Interviewer: The target is a Bcl-2 homology region 1-3 domain-containing protein from Scleractinia.

Target sequence: MKDIDCLQKTRLAQLQDSNSDEMQRVCQEAKALAKDLVEYRTGKGNPPPSRTAAILRRLSDELEDRHPAVLANMCGRLNILTGSAHTKFVQVADEVFRDGVNWGRIVAIFAFGAKLAQYCFRNRLEKEADDIADWVGNYISSLSGWIRSNGGWEAFNQIFSEAYDERDRSWWKKLCLAAVGFGALATLVYQQSS

Starting minibinder: SIEEKKEEARKLLKKAEKLDEAGDKKKAEKTLRKLLKTLEEIADETGDKDIKKAVDEIRKDVDKGKFDSINVIVPIALIIAFL

Modelled complex:
Amino acid sequence: MKDIDCLQKTRLAQLQDSNSDEMQRVCQEAKALAKDLVEYRTGKGNPPPSRTAAILRRLSDELEDRHPAVLANMCGRLNILTGSAHTKFVQVADEVFRDGVNWGRIVAIFAFGAKLAQYCFRNRLEKEADDIADWVGNYISSLSGWIRSNGGWEAFNQIFSEAYDERDRSWWKKLCLAAVGFGALATLVYQQSS
Amino acid sequence: SIEEKKEEARKLLKKAEKLDEAGDKKKAEKTLRKLLKTLEEIADETGDKDIKKAVDEIRKDVDKGKFDSINVIVPIALIIAFL
């Protein structure tokens, strides 16, 4: 009886340690991604430390290119140069995740944090830019349960690598379809002319 | 009210996210257009020119049919968070 209980406790401890290691890896990657994106957006020229970081940089670049007004105006609204910026960042993040967590909303917080850090860097507040990377990393780490349950950062890579590949393939697919359609039309016209 | 329109925008965003994940791009686009109109109404009622400009930028992508999660859904989620 007592030996069986001890074995069960040992088995549970081993399962808890394995789950803790996976959660720690998810959290460590979230913090590394936040640091990398902030450094990238504030002008450091380091290569990305992982495939996930490279994807996240690309997504951040796309968002800035397509919707500069969305990100640019948010920093002024927070009035971060006068204090309370961490509280305001958390309030924005809480509102973004109010109706649930998904990968797009996670990207939104990374992009928002990176823009906020860029704003601080441009105002000669480089220490605050590093602080913001910690805020983003810590916040996303608090979502590690959701991230692990949804396939980890590998699922993130698959989703956004496929979206990127799909857009590139879409352009080339449109070119291929036009070529096929032109060839079919030309064949039909030639046959009727004969 | 503005708070009712904000809650409607949240519901429309969640609906558009689900439709986009399911691959139903037509219904997701229709839902996003309704969402953008709701955000425009909020911006007009509050006189918020910055939100109006952001909504107009996103609408251009939706009108061109060049939208995905990053170009449309993510910026809308951020706009709602700042309302």

Designer: All structures and binding effects here are computed, not measured.

Interviewer: What does Glu17Ser/Val74Tyr/Ile79Tyr do?

Designer: Computed binding goes down sharply. Ser17 gives up a hydrogen bond to the target's Asn102 and a salt bridge to its Arg105. Tyr74 leaves target Leu63 and Ala108 for Asn102, Gly104 and Arg105, while Tyr79 moves from target Val70 to Met74. The rings may be too bulky here.

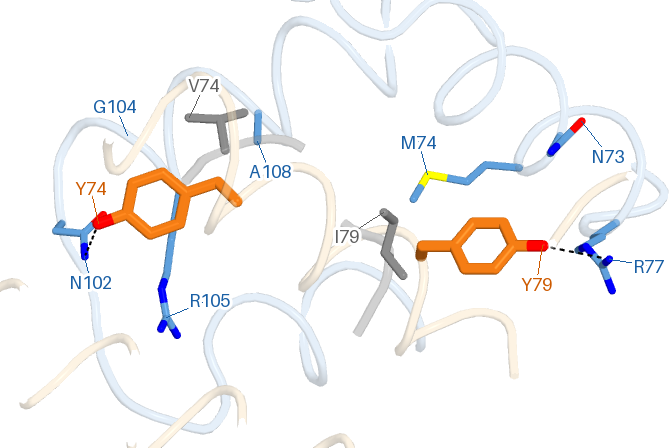
Val74Tyr/Ile79Tyr near target Met74, Asn102 and Arg105, with old side chains gray, new ones orange and target residues blue. Dashes in these pictures mark polar contacts in a single prediction; the text follows the consensus of the predictions, so the two can differ.

Interviewer: And Glu17Gln/Asp50Tyr/Ala81His?

Designer: This variant is far inferior by the score. Originally, Glu17 pairs with target Arg105, Asp50 touches target Asn73, and Ala81 sits against target Glu95 and Val96. The new placement is too uncertain to explain the loss.

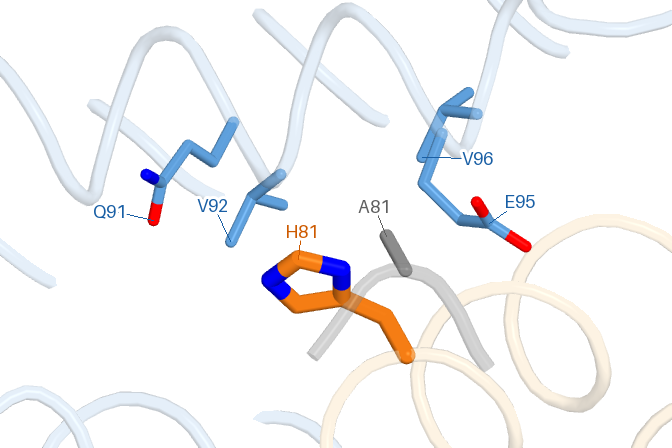
Ala81His with target Val92, Glu95 and Val96.

Interviewer: How about Arg10Leu/Ile58Val/Asp61Glu?

Designer: It is predicted to destabilize the complex greatly. Leucine cannot keep Arg10's salt bridge to target Glu95, and the binder shifts. Val58 and Glu61 still touch target His67, but position 61 loses its bridge to target Arg66.

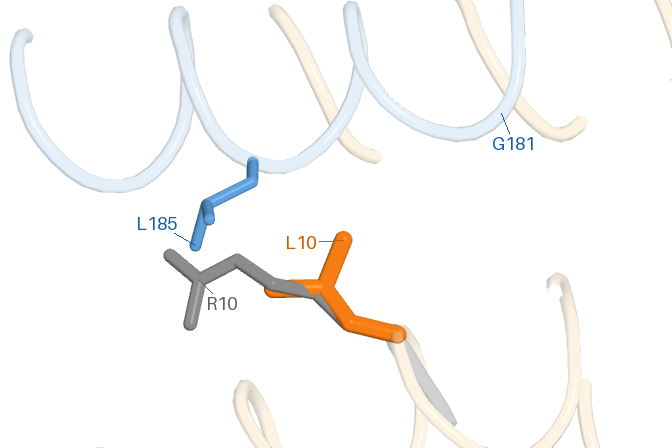
Arg10Leu, with the old binder overlaid on the new pose, and target Gly181 and Leu185.

Interviewer: What about Arg10Ser/Lys66Asp/Pro75Asn?

Designer: Computed binding falls steeply. The bridge to target Glu95 goes again, and polar Asn75 lacks proline's contact with target Leu63. The binder moves, with its Asp66 pairing with target Arg169. Both Arg10 replacements accompany a shift, suggesting that it helps anchor the binder.

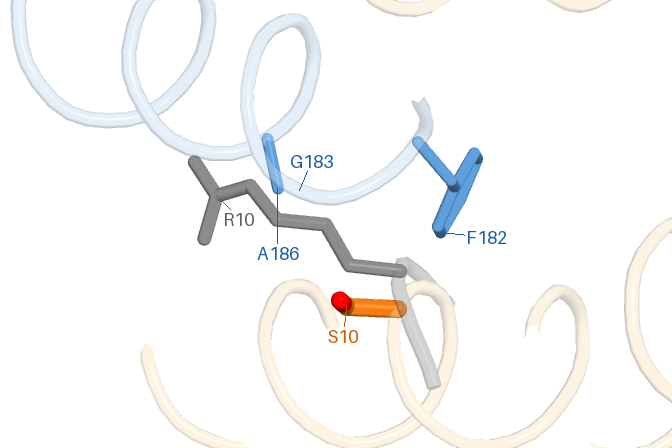
Arg10Ser, with the old binder overlaid on the new pose, and target Phe182, Gly183 and Ala186.

Interviewer: And Asn71Ser/Ala81Leu?

Designer: By the score, it is much inferior. Ser71 hydrogen-bonds to target Arg66, and Leu81 adds target Val92 to alanine's contacts. However, the binder repositions, breaking the salt bridges from Asp61 to target Arg66 and from Asp68 to target Arg167. Position 81 may lack room for leucine.

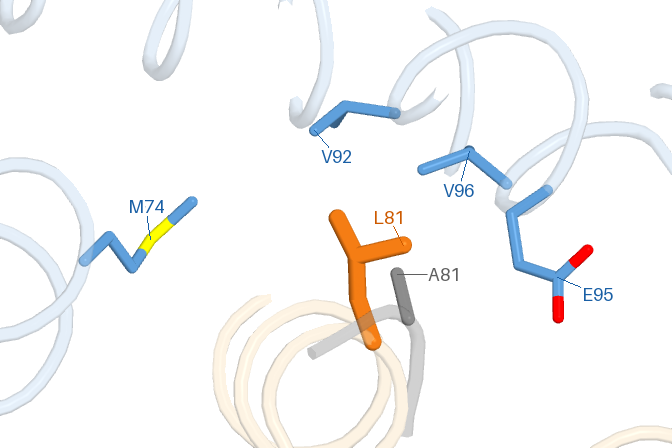
Ala81Leu among target Met74, Val92, Glu95 and Val96.

Interviewer: What happens with Ile51Val/Lys66Asp?

Designer: Computed binding goes up, and this variant becomes the current lead. The binder's Lys66 only grazes the target's Arg66, a like charge, whereas Asp66 forms a salt bridge with it. Val51 largely withdraws from target Arg77. The charge reversal plausibly helps, though it does not rescue the earlier variant that also replaces Arg10 and Pro75.

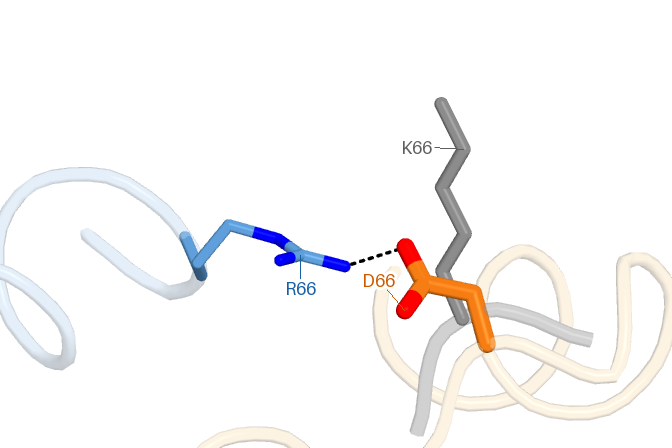
Binder Lys66Asp beside target Arg66.

Interviewer: How does Leu13Asp/Asp48Tyr compare with that?

Designer: It is predicted to destabilize the complex severely. Asp13 loses leucine's faint contact with target Arg105, Tyr48 forfeits the salt bridge to target Arg77, and the binder shifts. That loop charge may help hold it in place.

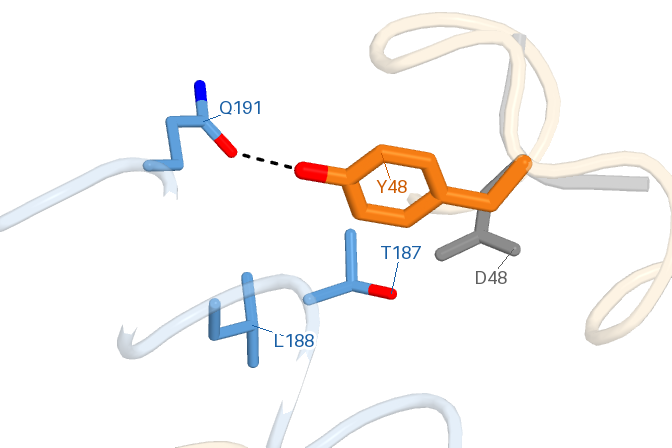
Asp48Tyr, with the old binder overlaid on the new pose, and target Thr187, Leu188 and Gln191.

Interviewer: And Glu21Arg/Ile70Leu/Leu78Met?

Designer: The result is far inferior by the score. On the fourth helix, Ile70 nestles against target Leu59, Val107 and Phe160, but Leu70 touches Cys176 instead. Met78 trades target Ala108 for Phe112, and Arg21 loses a marginal contact with target Asn102. Side-chain shape seems to matter even when hydrophobicity is kept.

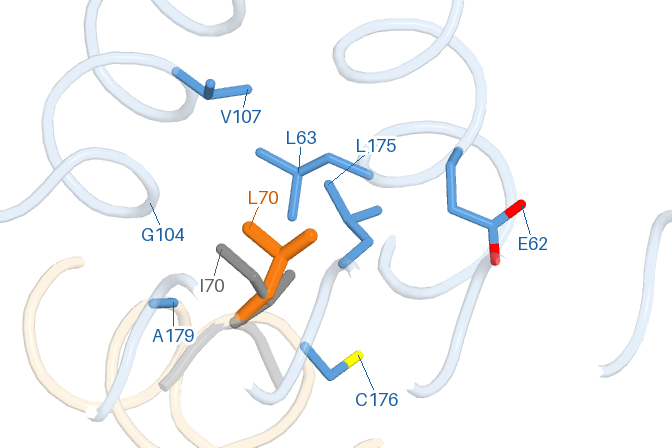
Ile70Leu with target Leu63, Val107 and Cys176.

Interviewer: What does Asp48Gln/Leu78Thr do?

Designer: Computed binding drops a long way. Neutral Gln48 loses the bridge to target Arg77, and the binder shifts. Smaller, more polar Thr78 keeps target Met74 and reaches Val92 but leaves Val70 and Ala108, probably filling this hydrophobic patch poorly.

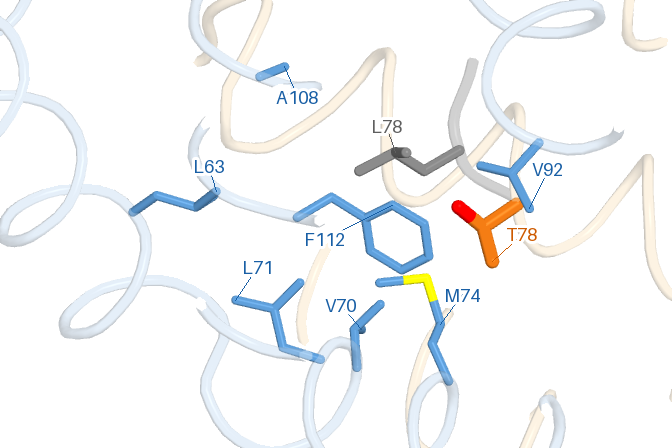
Leu78Thr among target Val70, Met74, Val92 and Ala108.

Interviewer: How about Glu21Gln/Leu78Ile?

Designer: It is inferior to the current lead by the score. Gln21 no longer brushes target Asn102, while Ile78 keeps leucine's partners, target Val70, Met74 and Ala108. The contacts explain little, though isoleucine's branching near the backbone may suit the helix less well.

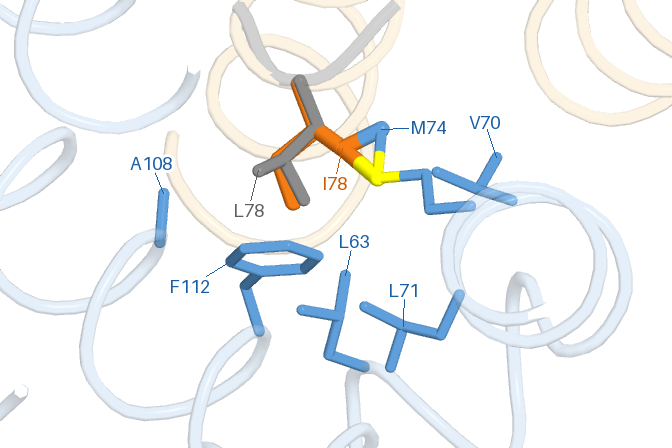
Leu78Ile with target Val70, Met74 and Ala108.

Interviewer: And Glu7Asp/Glu17Ser/Val74Ala?

Designer: Computed binding is essentially unchanged, so the current lead stays. Shorter Asp7 loses the salt bridge to target Arg98, Ser17 hydrogen-bonds to target Arg105, and Ala74 touches Arg105 in place of valine's hydrophobic partners. New contacts, including binder Ser69 with target Asn102, may compensate. Since Ser17 is tolerated here, the tyrosines look likelier to explain the first variant's loss.

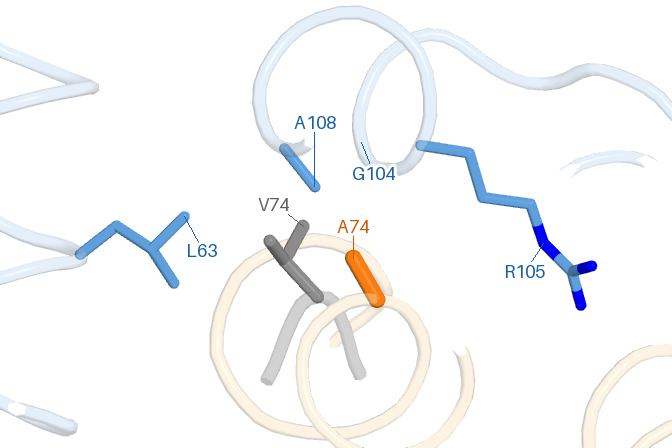
Val74Ala near target Leu63, Gly104, Arg105 and Ala108.

Interviewer: What about Lys6Leu/Glu21Ser?

Designer: The pair is predicted to destabilize the complex markedly. Position 6 has no lasting target contact either way, and Ser21 loses only a light touch on target Asn102. The contacts don't account for so large a drop.

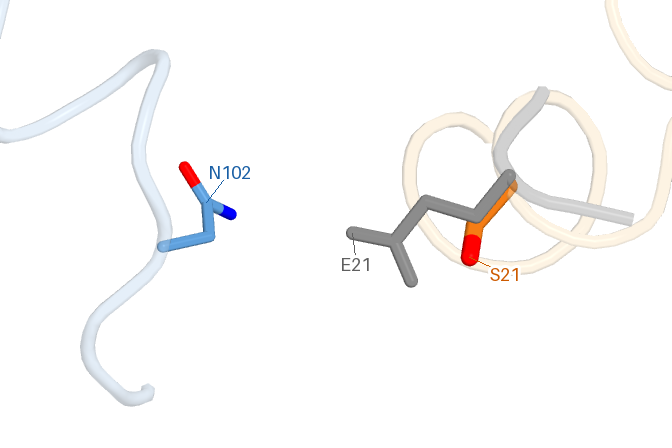
Glu21Ser near target Asn102.

Interviewer: And Leu13Ile/Leu78Ile?

Designer: Computed binding goes down heavily. Ile13 skims target Arg105 as leucine does, and Ile78 again keeps the same partners, so the contacts offer no explanation. Every variant replacing binder Leu78 fares worse, though none changes it alone.

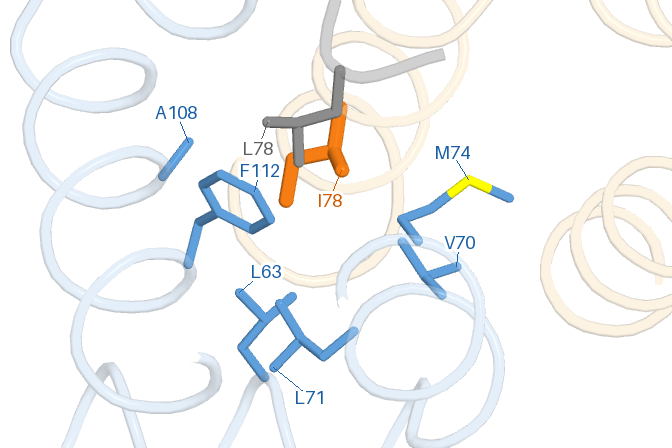
Leu78Ile amid target Val70, Met74, Ala108 and Phe112.

Interviewer: What comes of Asp61Glu/Ser69Met/Asn71Leu?

Designer: This variant is superior by the score and becomes the current lead. Leu71 keeps asparagine's backbone hydrogen bond to target His67 and its contact with Arg66, adding Glu62 and Leu63. Glu61 retains the salt bridge to target Arg66, unlike in the shifted Arg10Leu variant. Met69 finds no consistent partner. Extra nonpolar contact at 71 may help, but no swap is isolated.

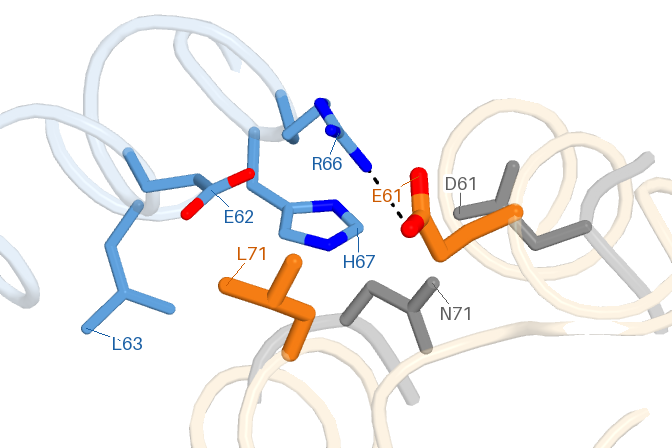
Asn71Leu and Asp61Glu with target Glu62, Leu63, Arg66 and His67.

Interviewer: And Lys14Tyr/Glu57Ser/Val74Pro?

Designer: These swaps are predicted to stabilize the complex and are carried forward. Pro74 keeps valine's contacts with target Val107 and Ala108, exchanging Leu63 for Gly104. Its compact ring may suit the close approach to that glycine. Ser57 gives up a hydrogen bond to the target's Ala69 backbone and makes one to His67. Tyr14, like lysine, only grazes target Asp99 and Arg105. Credit cannot be divided among them.

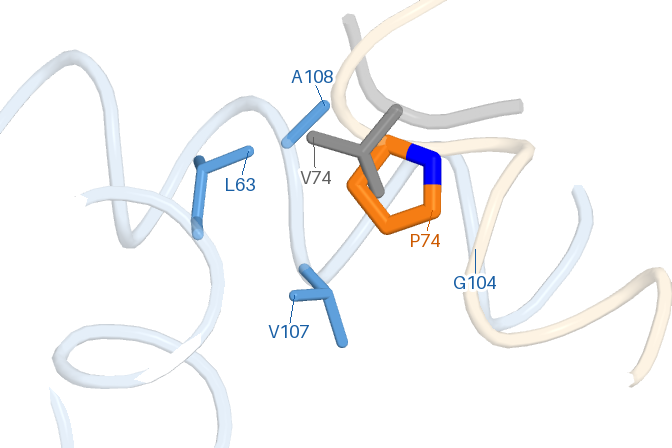
Val74Pro with target Leu63, Gly104, Val107 and Ala108.

Interviewer: Which design is best overall?

Designer: That one, combining Lys14Tyr/Ile51Val/Glu57Ser/Asp61Glu/Lys66Asp/Ser69Met/Asn71Leu/Val74Pro. It is far superior to the start by the score, with a confidently predicted interface.

Final sequence: SIEEKKEEARKLLYKAEKLDEAGDKKKAEKTLRKLLKTLEEIADETGDKDVKKAVDSIRKEVDKGDFDMILVIPPIALIIAFL

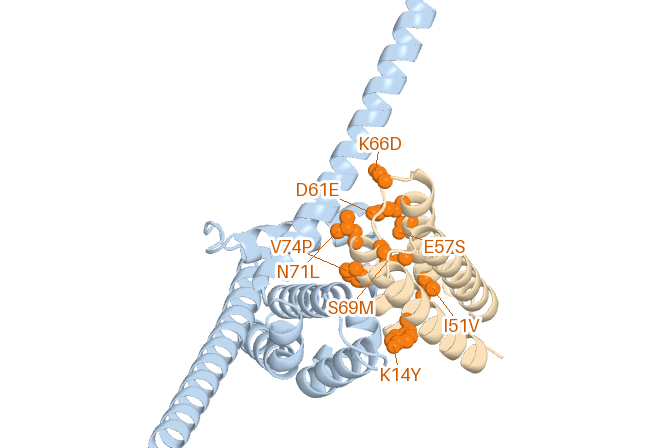
The whole final complex, with the target pale blue, the binder pale orange and side chains that differ from the start as orange spheres.

Interviewer: What does this target want from a binder?

Designer: The predictions favor a closely fitting hydrophobic fourth helix. In the final model, binder Ile70 and Leu71 meet target Phe160, a new partner for Leu71. Compact Pro74 lies against target Gly104 and Ala108, Pro75 against Leu63 and Val70, and small Ala81 against Val96. Binder Leu78 and Phe82 both reach target Phe112.

Around that core, they favor complementary charges: binder Arg10 for target Glu95, Asp48 and Asp50 for Arg77, and Glu61 for Arg66. Position 17 suits a polar partner for target Arg105, and Ser57 supplies a hydrogen bond to target His67. Binder Asp66 belongs to the favored set too, although it ends up against target Ser170.

They disfavor bulky residues at 74 and 81, removing the charge at 10 or 48, and replacing Glu21, Ile70 or Leu78, though each warning rests on swaps made in combination.